The target was a helix-turn-helix transcriptional regulator from Alphaproteobacteria, possibly a single domain of a larger protein.

Target sequence: MSELERSQQPESGPARNEGDVTLSPRQTECLFWVQEGKSSRDIGVILGVSHRIVERHVFRACQKLGVKTRLQAVIRARTLGIISDPPRSDRRPRYT

Starting binder, a 93-residue miniprotein: PSRRMIIEQVRDVINLLEEEIKEGNTGVSDIIEQAEIIEENMRRLGLYRAAERLRRAREYLERAARANNKEEKFKYMREAIEVLKEILRALLA

Backbone model:
Amino acid sequence: MSELERSQQPESGPARNEGDVTLSPRQTECLFWVQEGKSSRDIGVILGVSHRIVERHVFRACQKLGVKTRLQAVIRARTLGIISDPPRSDRRPRYT
Amino acid sequence: PSRRMIIEQVRDVINLLEEEIKEGNTGVSDIIEQAEIIEENMRRLGLYRAAERLRRAREYLERAARANNKEEKFKYMREAIEVLKEILRALLA
């Protein structure tokens, strides 16, 4: 599962919610953009939400993941498979 | 803004409110601000009926902010959720 294909590792748990680690779709999106180095204001522009809402999403994600910083949240979310690496052929957007 | 972006924005506000109620939290000032943004985006796209309904949901959130106890705050937050869900269904139809 963690290697390449989640579908080949059935029953890794739906969303891996042991310990209540279930992020909302928006929380997951916010962490993806944190992974890409975007500020809360940048993410707000990207997603069409106020930066205060982005900060709430990141804060809640940190709570759910049991960490204190947004970078730790990204790392934990990747480890748990909640957010993925960039697609194989995809490059992180660069100034676009 | 696009219709898809507005649908995602409305869905996000619903999810935020439901999660905050579940966690026993009543702070909504940032959600009120977000509702204002969604309302403006709706008007820019000509979704005037949706914008009017969104204003009603925002008014419930403002009542929640002014309420003096958590039970009333949750009541108004739930009322806002119901209006937002009606908006979402109409946008997805």

The target's site was largely basic, with Arg26, Arg52, Arg56, Arg60 and Lys64 presented on helices alongside Gln27 and His57. Beside them lay an uncharged stretch running from Leu47 through the loop Gly48, Val49 and Ser50, with Ile53 nearby. The binder met this surface with its first two helices. All structures and binding effects described here were predicted by computation, and none was measured. Each mutant of the binder was built on the running best, initially the starting design, and compared with it.

## Mutant 1: positions 9 and 30

The pair p.Gln9His/p.Asp30Pro was strongly favored by the calculation. In helix 1, Gln9 had hydrogen-bonded to the backbone of target Gly48; histidine bonded to the Leu47 backbone instead and laid its ring against Gly48 and Val49. Early in helix 2, where proline is often tolerated, Pro30 kept contact with target Arg52 but gave up the aspartate's contact with Ile53 and salt bridge to Arg56. The closer fit against the loop may have outweighed those losses. Both mutations were carried forward.

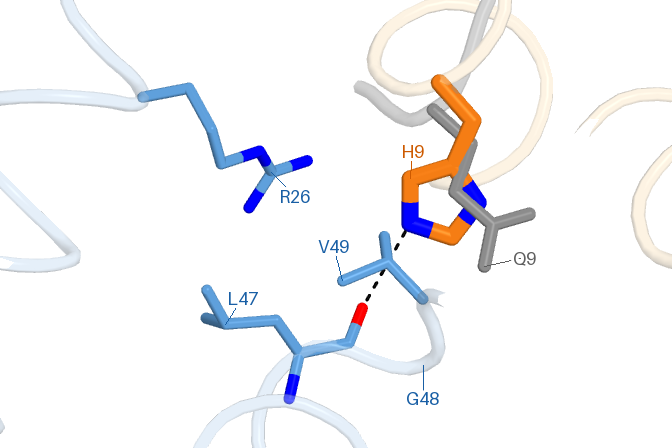
The p.Gln9His mutation beside target Arg26, Leu47, Gly48 and Val49, with the old side chain gray, the new one orange and target residues blue. Throughout, dashed lines are the polar contacts of just the one model drawn; a bond that most other predictions lack is treated as absent in the text.

## Mutant 2: positions 23 and 34

With p.Glu23Leu/p.Gln34Thr, predicted binding was greatly reduced, and no reliable complex emerged. Glu23 had rested against target Arg60, while Gln34 had covered Val49 and Ile53 and hydrogen-bonded to the Ser50 backbone. Threonine may have been too short for that double role, although the leucine could also have been responsible.

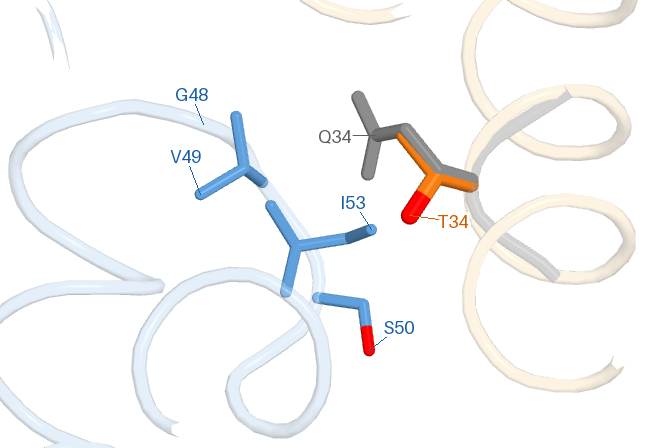
The p.Gln34Thr mutation overlaid on the earlier pose, with target Gly48, Val49, Ser50 and Ile53.

## Mutant 3: position 8

The single mutation p.Glu8Val was predicted to be harmful. Both glutamate and valine only grazed target Arg26. The neighboring His9, however, lost its hydrogen bond to target Leu47 and its contact with Val49, which suggested an indirect cost at the loop.

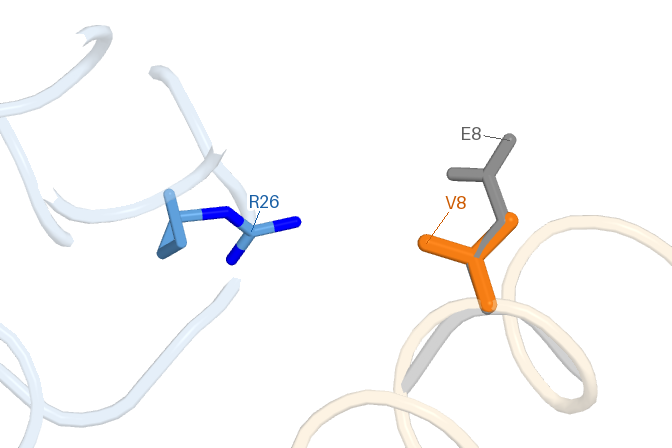
The p.Glu8Val mutation near target Arg26, with the old binder overlaid on the new pose.

## Mutant 4: positions 20 and 33

The calculation disfavored p.Glu20Asp/p.Glu33Gly. Asp20 preserved the salt bridges to target Arg56 and Arg60, but neither it nor binder Leu16 still packed against Arg56. Gly33 gave up the salt bridge to target Arg52, and glycine also tends to destabilize helices. A new bridge from binder Glu19 to target Arg60 apparently did not compensate.

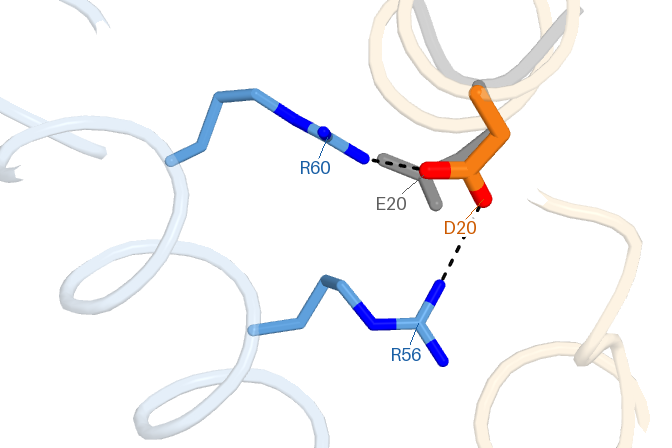
The p.Glu20Asp mutation with target Arg56 and Arg60.

## Mutant 5: positions 30 and 34

The combination p.Pro30Glu/p.Gln34Tyr was predicted to diminish binding sharply. Glu30 restored a salt bridge to target Arg56, and Tyr34 still covered Val49 and Ile53, but the hydrogen bond to the Ser50 backbone disappeared. Binder Ser29 also lost its bond to target Arg52, and Glu20 and Glu23 no longer packed against their arginines. The added charge pair seemed a poor exchange for this wider loosening.

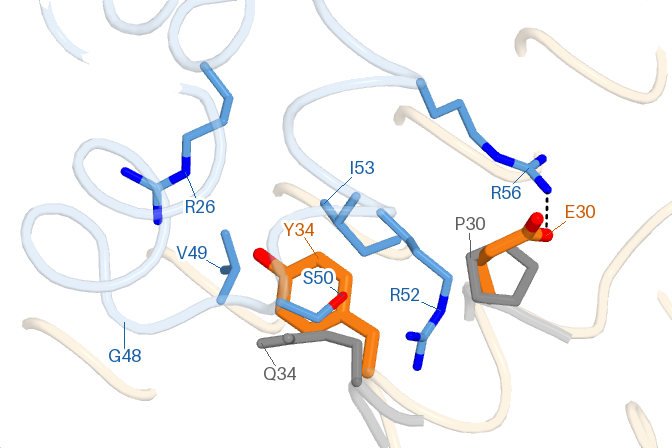
The p.Pro30Glu/p.Gln34Tyr mutations with target Arg26, Gly48, Val49, Ser50, Arg52, Ile53 and Arg56.

## Mutant 6: positions 25 and 37

The p.Asn25Gln/p.Ile37Gln mutant was inferior by the score. Position 25, in the loop between the binder's helices, remained marginal to the interface. In helix 2, Ile37 had leaned on target Ser50, whereas the flexible, polar glutamine found no lasting partner. That loss, together with the lapse of binder Leu16's contact with target Arg56, offered a plausible explanation.

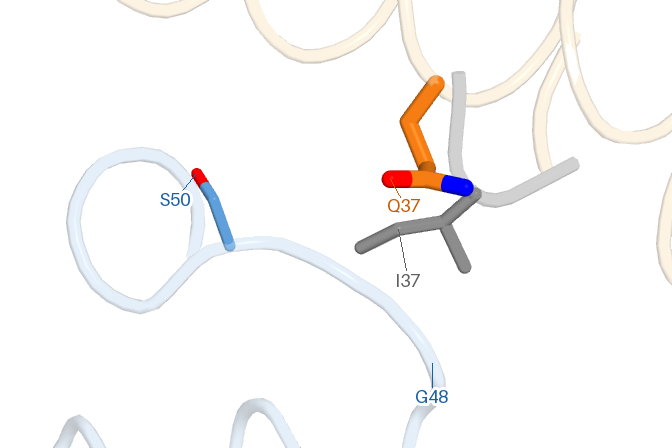
The p.Ile37Gln mutation with target Gly48 and Ser50.

## Mutant 7: positions 5 and 12

The calculation strongly disfavored p.Met5Arg/p.Asp12Met and could not place the binder with confidence. Met5 had only brushed target Leu47, but Asp12 had packed and paired with Arg26 and hydrogen-bonded to His57. Methionine could not replace that polar chemistry, making it the likelier cause, though Arg5 also brought positive charge toward a basic surface.

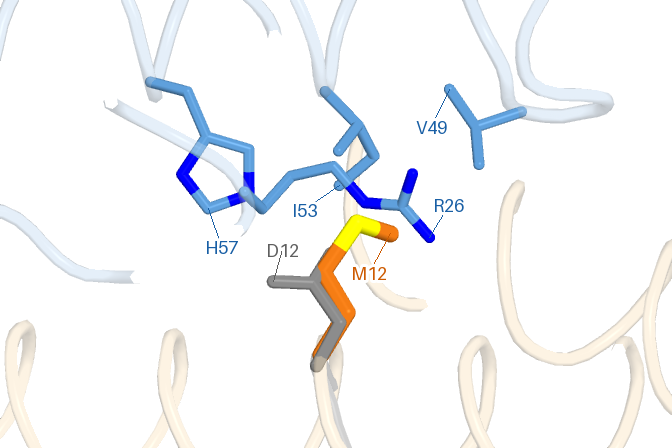
The p.Asp12Met mutation overlaid on the earlier pose, with target Arg26, Val49, Ile53 and His57.

## Mutant 8: positions 19 and 20

Predicted binding was reduced by p.Glu19Asp/p.Glu20Asp, which kept both charges but shortened both side chains. Glu19 had reached target Gln27 and Lys64; Asp19 paired with Arg60 instead. Asp20 retained only its salt bridge to target Arg56, while binder Glu23 switched from packing to charge pairing with Arg60. Reach therefore appeared to matter as well as charge.

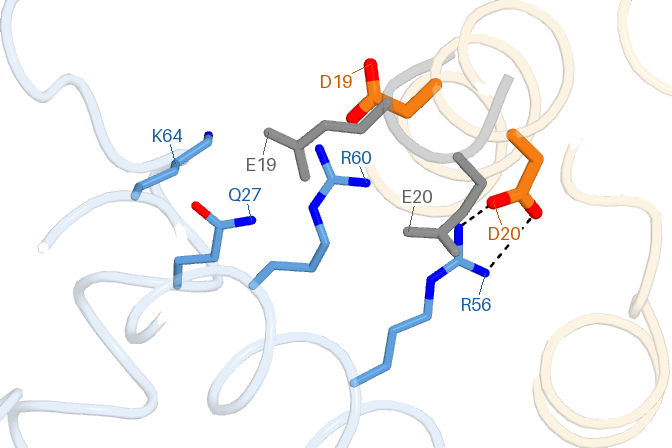
The p.Glu19Asp/p.Glu20Asp mutations with target Gln27, Arg56, Arg60 and Lys64.

## Mutant 9: positions 19 and 25

The pair p.Glu19Thr/p.Asn25Trp was predicted to be very harmful, leaving the binding mode uncertain. Threonine lacked the length and charge with which Glu19 had engaged target Gln27 and Lys64. Tryptophan, meanwhile, added considerable bulk where Asn25 had skirted target Arg56 and Arg60. Their effects could not be separated.

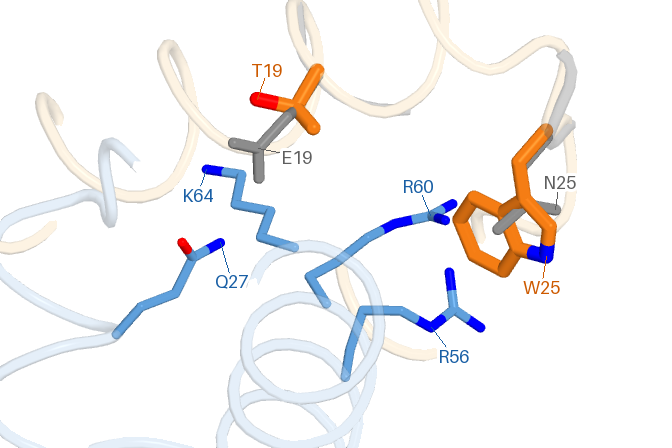
The p.Glu19Thr/p.Asn25Trp mutations overlaid on the earlier pose, with target Gln27, Arg56, Arg60 and Lys64.

## Mutant 10: positions 9 and 34

By the score, p.His9Trp/p.Gln34Ile was far inferior, and no dependable pose was found. Both original residues had combined packing with a hydrogen bond to the target's backbone, His9 at Leu47 and Gln34 at Ser50. The isoleucine side chain cannot form such a bond, and tryptophan may have been too large to take the histidine's place.

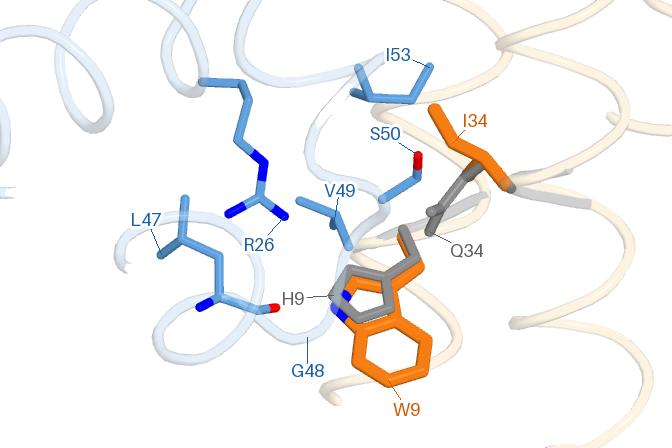
The p.His9Trp/p.Gln34Ile mutations overlaid on the earlier pose, with target Arg26, Leu47, Gly48, Val49, Ser50 and Ile53.

## Mutant 11: positions 12 and 16

Introducing p.Asp12Tyr/p.Leu16Ile greatly reduced predicted binding and left the complex ill-defined. Tyrosine removed the charge that had paired with target Arg26. One helical turn away, Leu16 had nestled against target Arg56 and His57, a fit that isoleucine, branched closer to the backbone, might not have reproduced.

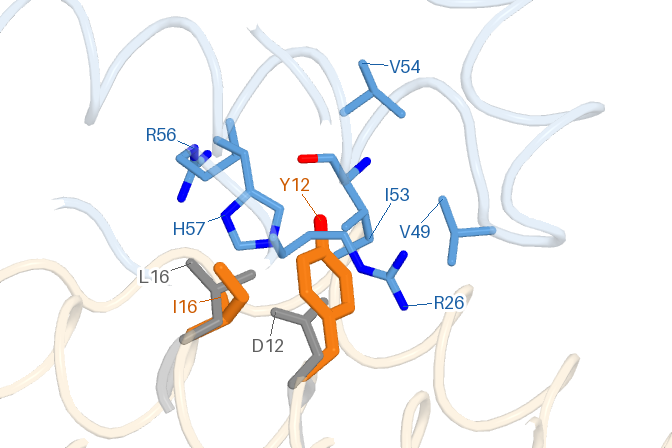
The p.Asp12Tyr/p.Leu16Ile mutations overlaid on the earlier pose, with target Arg26, Val49, Ile53, Val54, Arg56 and His57.

## Mutant 12: positions 9 and 25

The mutations p.His9Gln/p.Asn25Asp were disfavored by the calculation. Gln9 returned to its original hydrogen bond with target Gly48, without the histidine's packing. Asp25 gained salt bridges to target Arg56 and Arg60, although binder Glu20 ceased packing against Arg56. The result supported a contribution from His9 without isolating it.

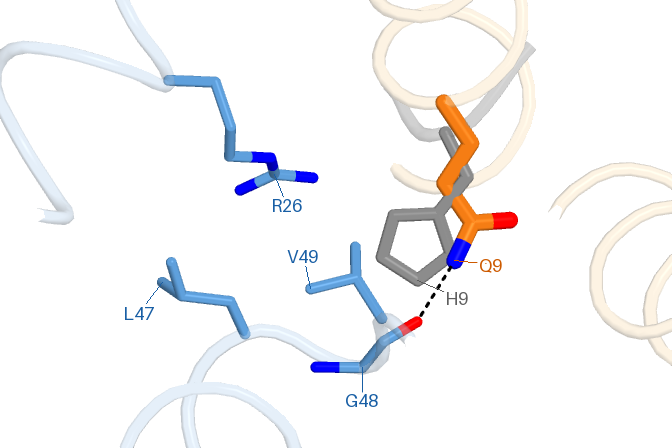
The p.His9Gln mutation with target Arg26, Leu47, Gly48 and Val49.

## Mutant 13: position 20

On its own, p.Glu20Tyr was predicted to diminish binding severely, and the binder had no trustworthy placement. Glu20 had lain against target Arg56 and formed salt bridges with both it and Arg60. Aromatic rings can stack on arginine, but a bulky, neutral residue seemed unable to stand in for the acid here.

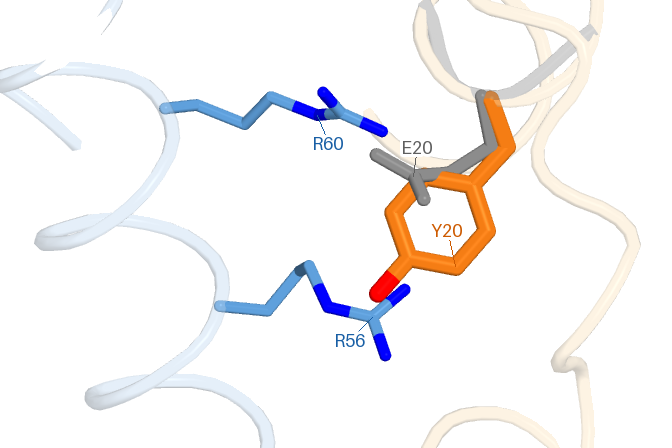
The p.Glu20Tyr mutation overlaid on the earlier pose, with target Arg56 and Arg60.

## Mutant 14: positions 29 and 33

Predicted binding was much reduced in p.Ser29Thr/p.Glu33Phe. Ser29 and Glu33 had held target Arg52 through a hydrogen bond and a salt bridge, respectively. Thr29 made no persistent contact, and Phe33 merely packed against the arginine. Although binder Gly27 and Pro30 picked up contacts with target Arg56, losing the polar partners of Arg52 probably mattered more.

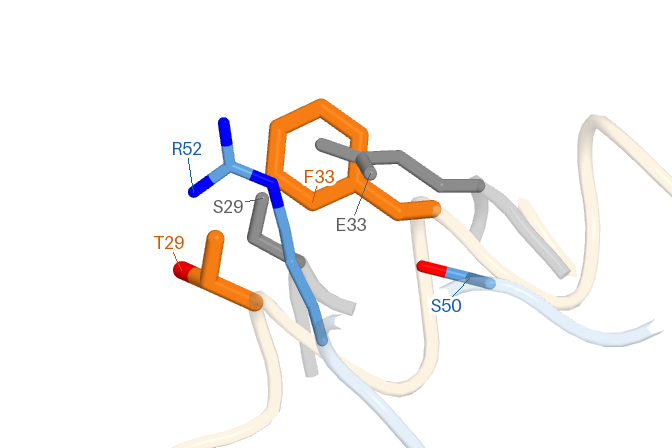
The p.Ser29Thr/p.Glu33Phe mutations with target Ser50 and Arg52.

## Mutant 15: positions 23 and 37

The p.Glu23Thr/p.Ile37Leu mutant was heavily disfavored by the calculation. Thr23 hydrogen-bonded to target Arg60 where glutamate had packed against it, and Leu37 touched Ser50 as isoleucine had. These modest changes in contact did not explain so large an effect.

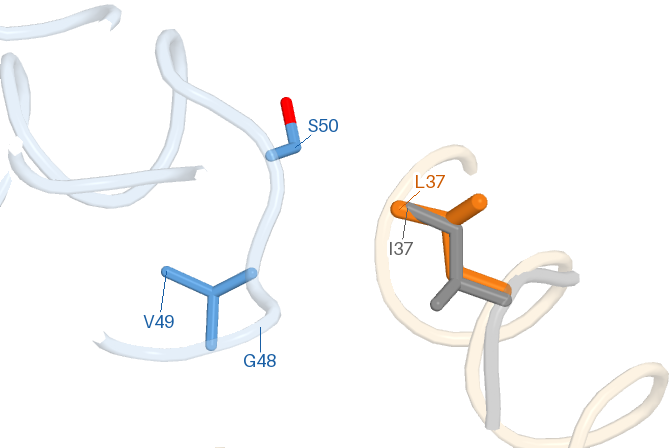
The p.Ile37Leu mutation with target Gly48, Val49 and Ser50.

## Mutant 16: positions 12 and 34

The pair p.Asp12Gln/p.Gln34Tyr proved far inferior by the score and yielded no credible pose. Gln12 could still offer hydrogen bonds, but no charge for target Arg26. Tyr34 had already lacked the bond to the target's Ser50 backbone in mutant 5, so two polar anchors may have been weakened together.

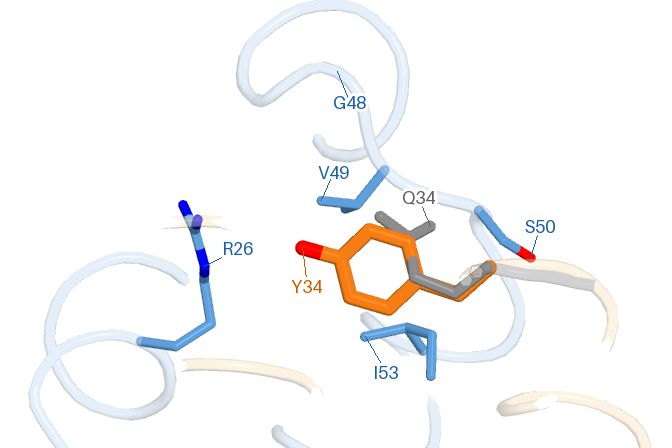
The p.Gln34Tyr mutation overlaid on the earlier pose, with target Arg26, Gly48, Val49, Ser50 and Ile53.

## Mutant 17: position 23

The charge reversal p.Glu23Arg was predicted to be highly harmful, with no well-defined complex. Glu23 had rested on target Arg60, with Lys64 nearby. Repulsion between the new arginine and these basic residues was the simplest interpretation.

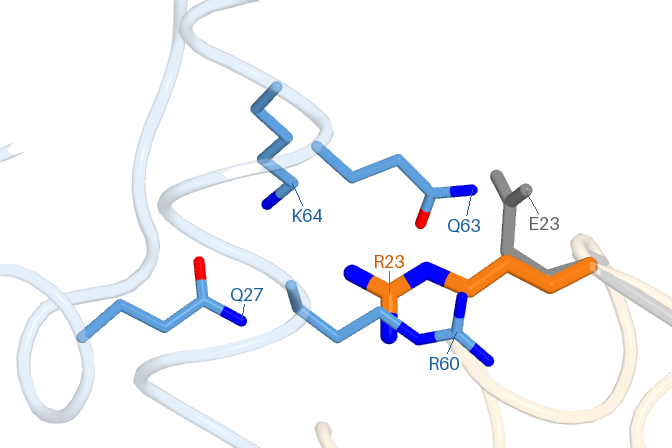
The p.Glu23Arg mutation overlaid on the earlier pose, with target Gln27, Arg60, Gln63 and Lys64.

## Mutant 18: positions 23 and 31

With p.Glu23Ile/p.Ile31Phe, predicted binding was improved. Ile23 kept the packing against target Arg60, and Phe31 in helix 2 settled onto Ile53, which the smaller isoleucine had scarcely reached. Binder Glu19 took over the salt bridge to Arg60 from Glu20, and Pro30 packed against target Arg56 in place of Leu16 and Glu20. Better hydrophobic coverage may have produced the gain, but neither mutation was tested alone. Both entered the running best.

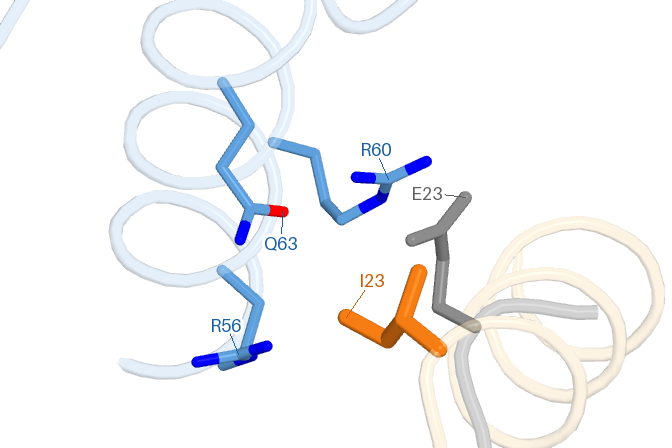
The p.Glu23Ile mutation with target Arg56, Arg60 and Gln63.

## Mutant 19: position 8

Made on the new background, p.Glu8Val was predicted to boost binding. Glu8 had no stable target contact and valine only brushed Arg26, but the salt bridge between binder Asp12 and target Arg26 was regained. Removing a nearby acid may have helped that pairing. His9 kept the contacts it had lost in mutant 3, so the effect seemed to depend on context. The mutation was retained.

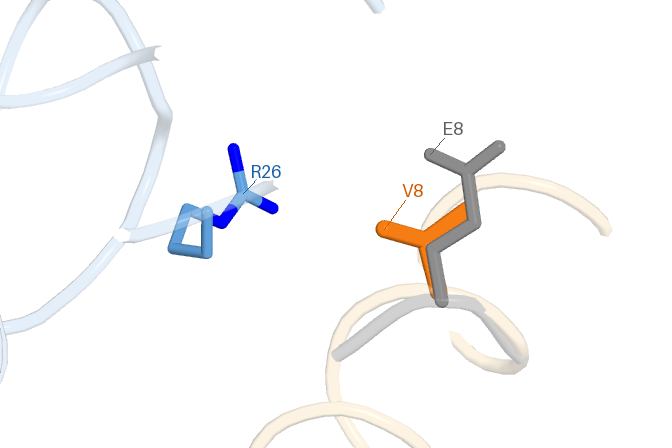
The p.Glu8Val mutation with target Arg26.

## What the predictions favored

The best design overall carried p.Glu8Val/p.Gln9His/p.Glu23Ile/p.Ile31Phe/p.Asp30Pro. It was far superior to the starting design by the score, and its interface was modelled with confidence.

Final sequence: PSRRMIIVHVRDVINLLEEEIKIGNTGVSPFIEQAEIIEENMRRLGLYRAAERLRRAREYLERAARANNKEEKFKYMREAIEVLKEILRALLA

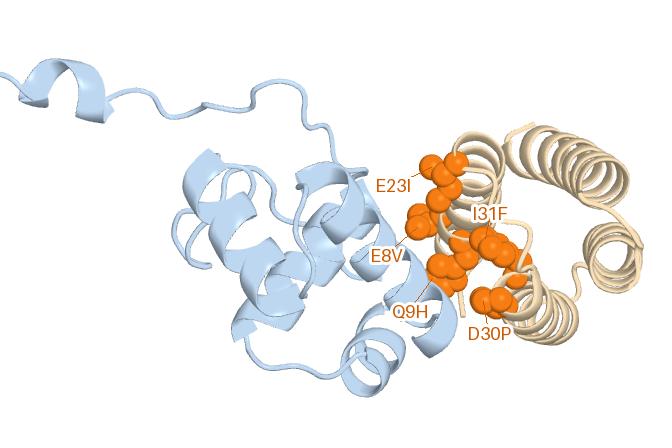
The final complex, with the target pale blue, the binder pale orange and side chains that differ from the start as orange spheres.

The predictions favored well-placed acids against the target's basic face: Asp12 for Arg26 and His57, Glu19 for Gln27, Arg60 and Lys64, Glu20 for Arg56, and Glu33, supported by Ser29, for Arg52. At the target's loop, they favored side chains that both packed and hydrogen-bonded to the backbone, namely His9 and Gln34. Nonpolar binder residues completed the interface, with Leu16 and Phe31 on Ile53, Ile23 on Arg60, Pro30 on Arg52 and Arg56, and Ile37 on Ser50. Valine at position 8 was favored only in the later background.

The clearest changes to avoid, each tested alone, were arginine at position 23 and tyrosine at position 20. Evidence from paired mutations also argued against replacing Asp12 or Gln34, shortening Glu19 or Glu20, or removing the polar partners of target Arg52. Extra salt bridges did not guarantee better predicted binding, particularly when packing or backbone hydrogen bonds were lost alongside them.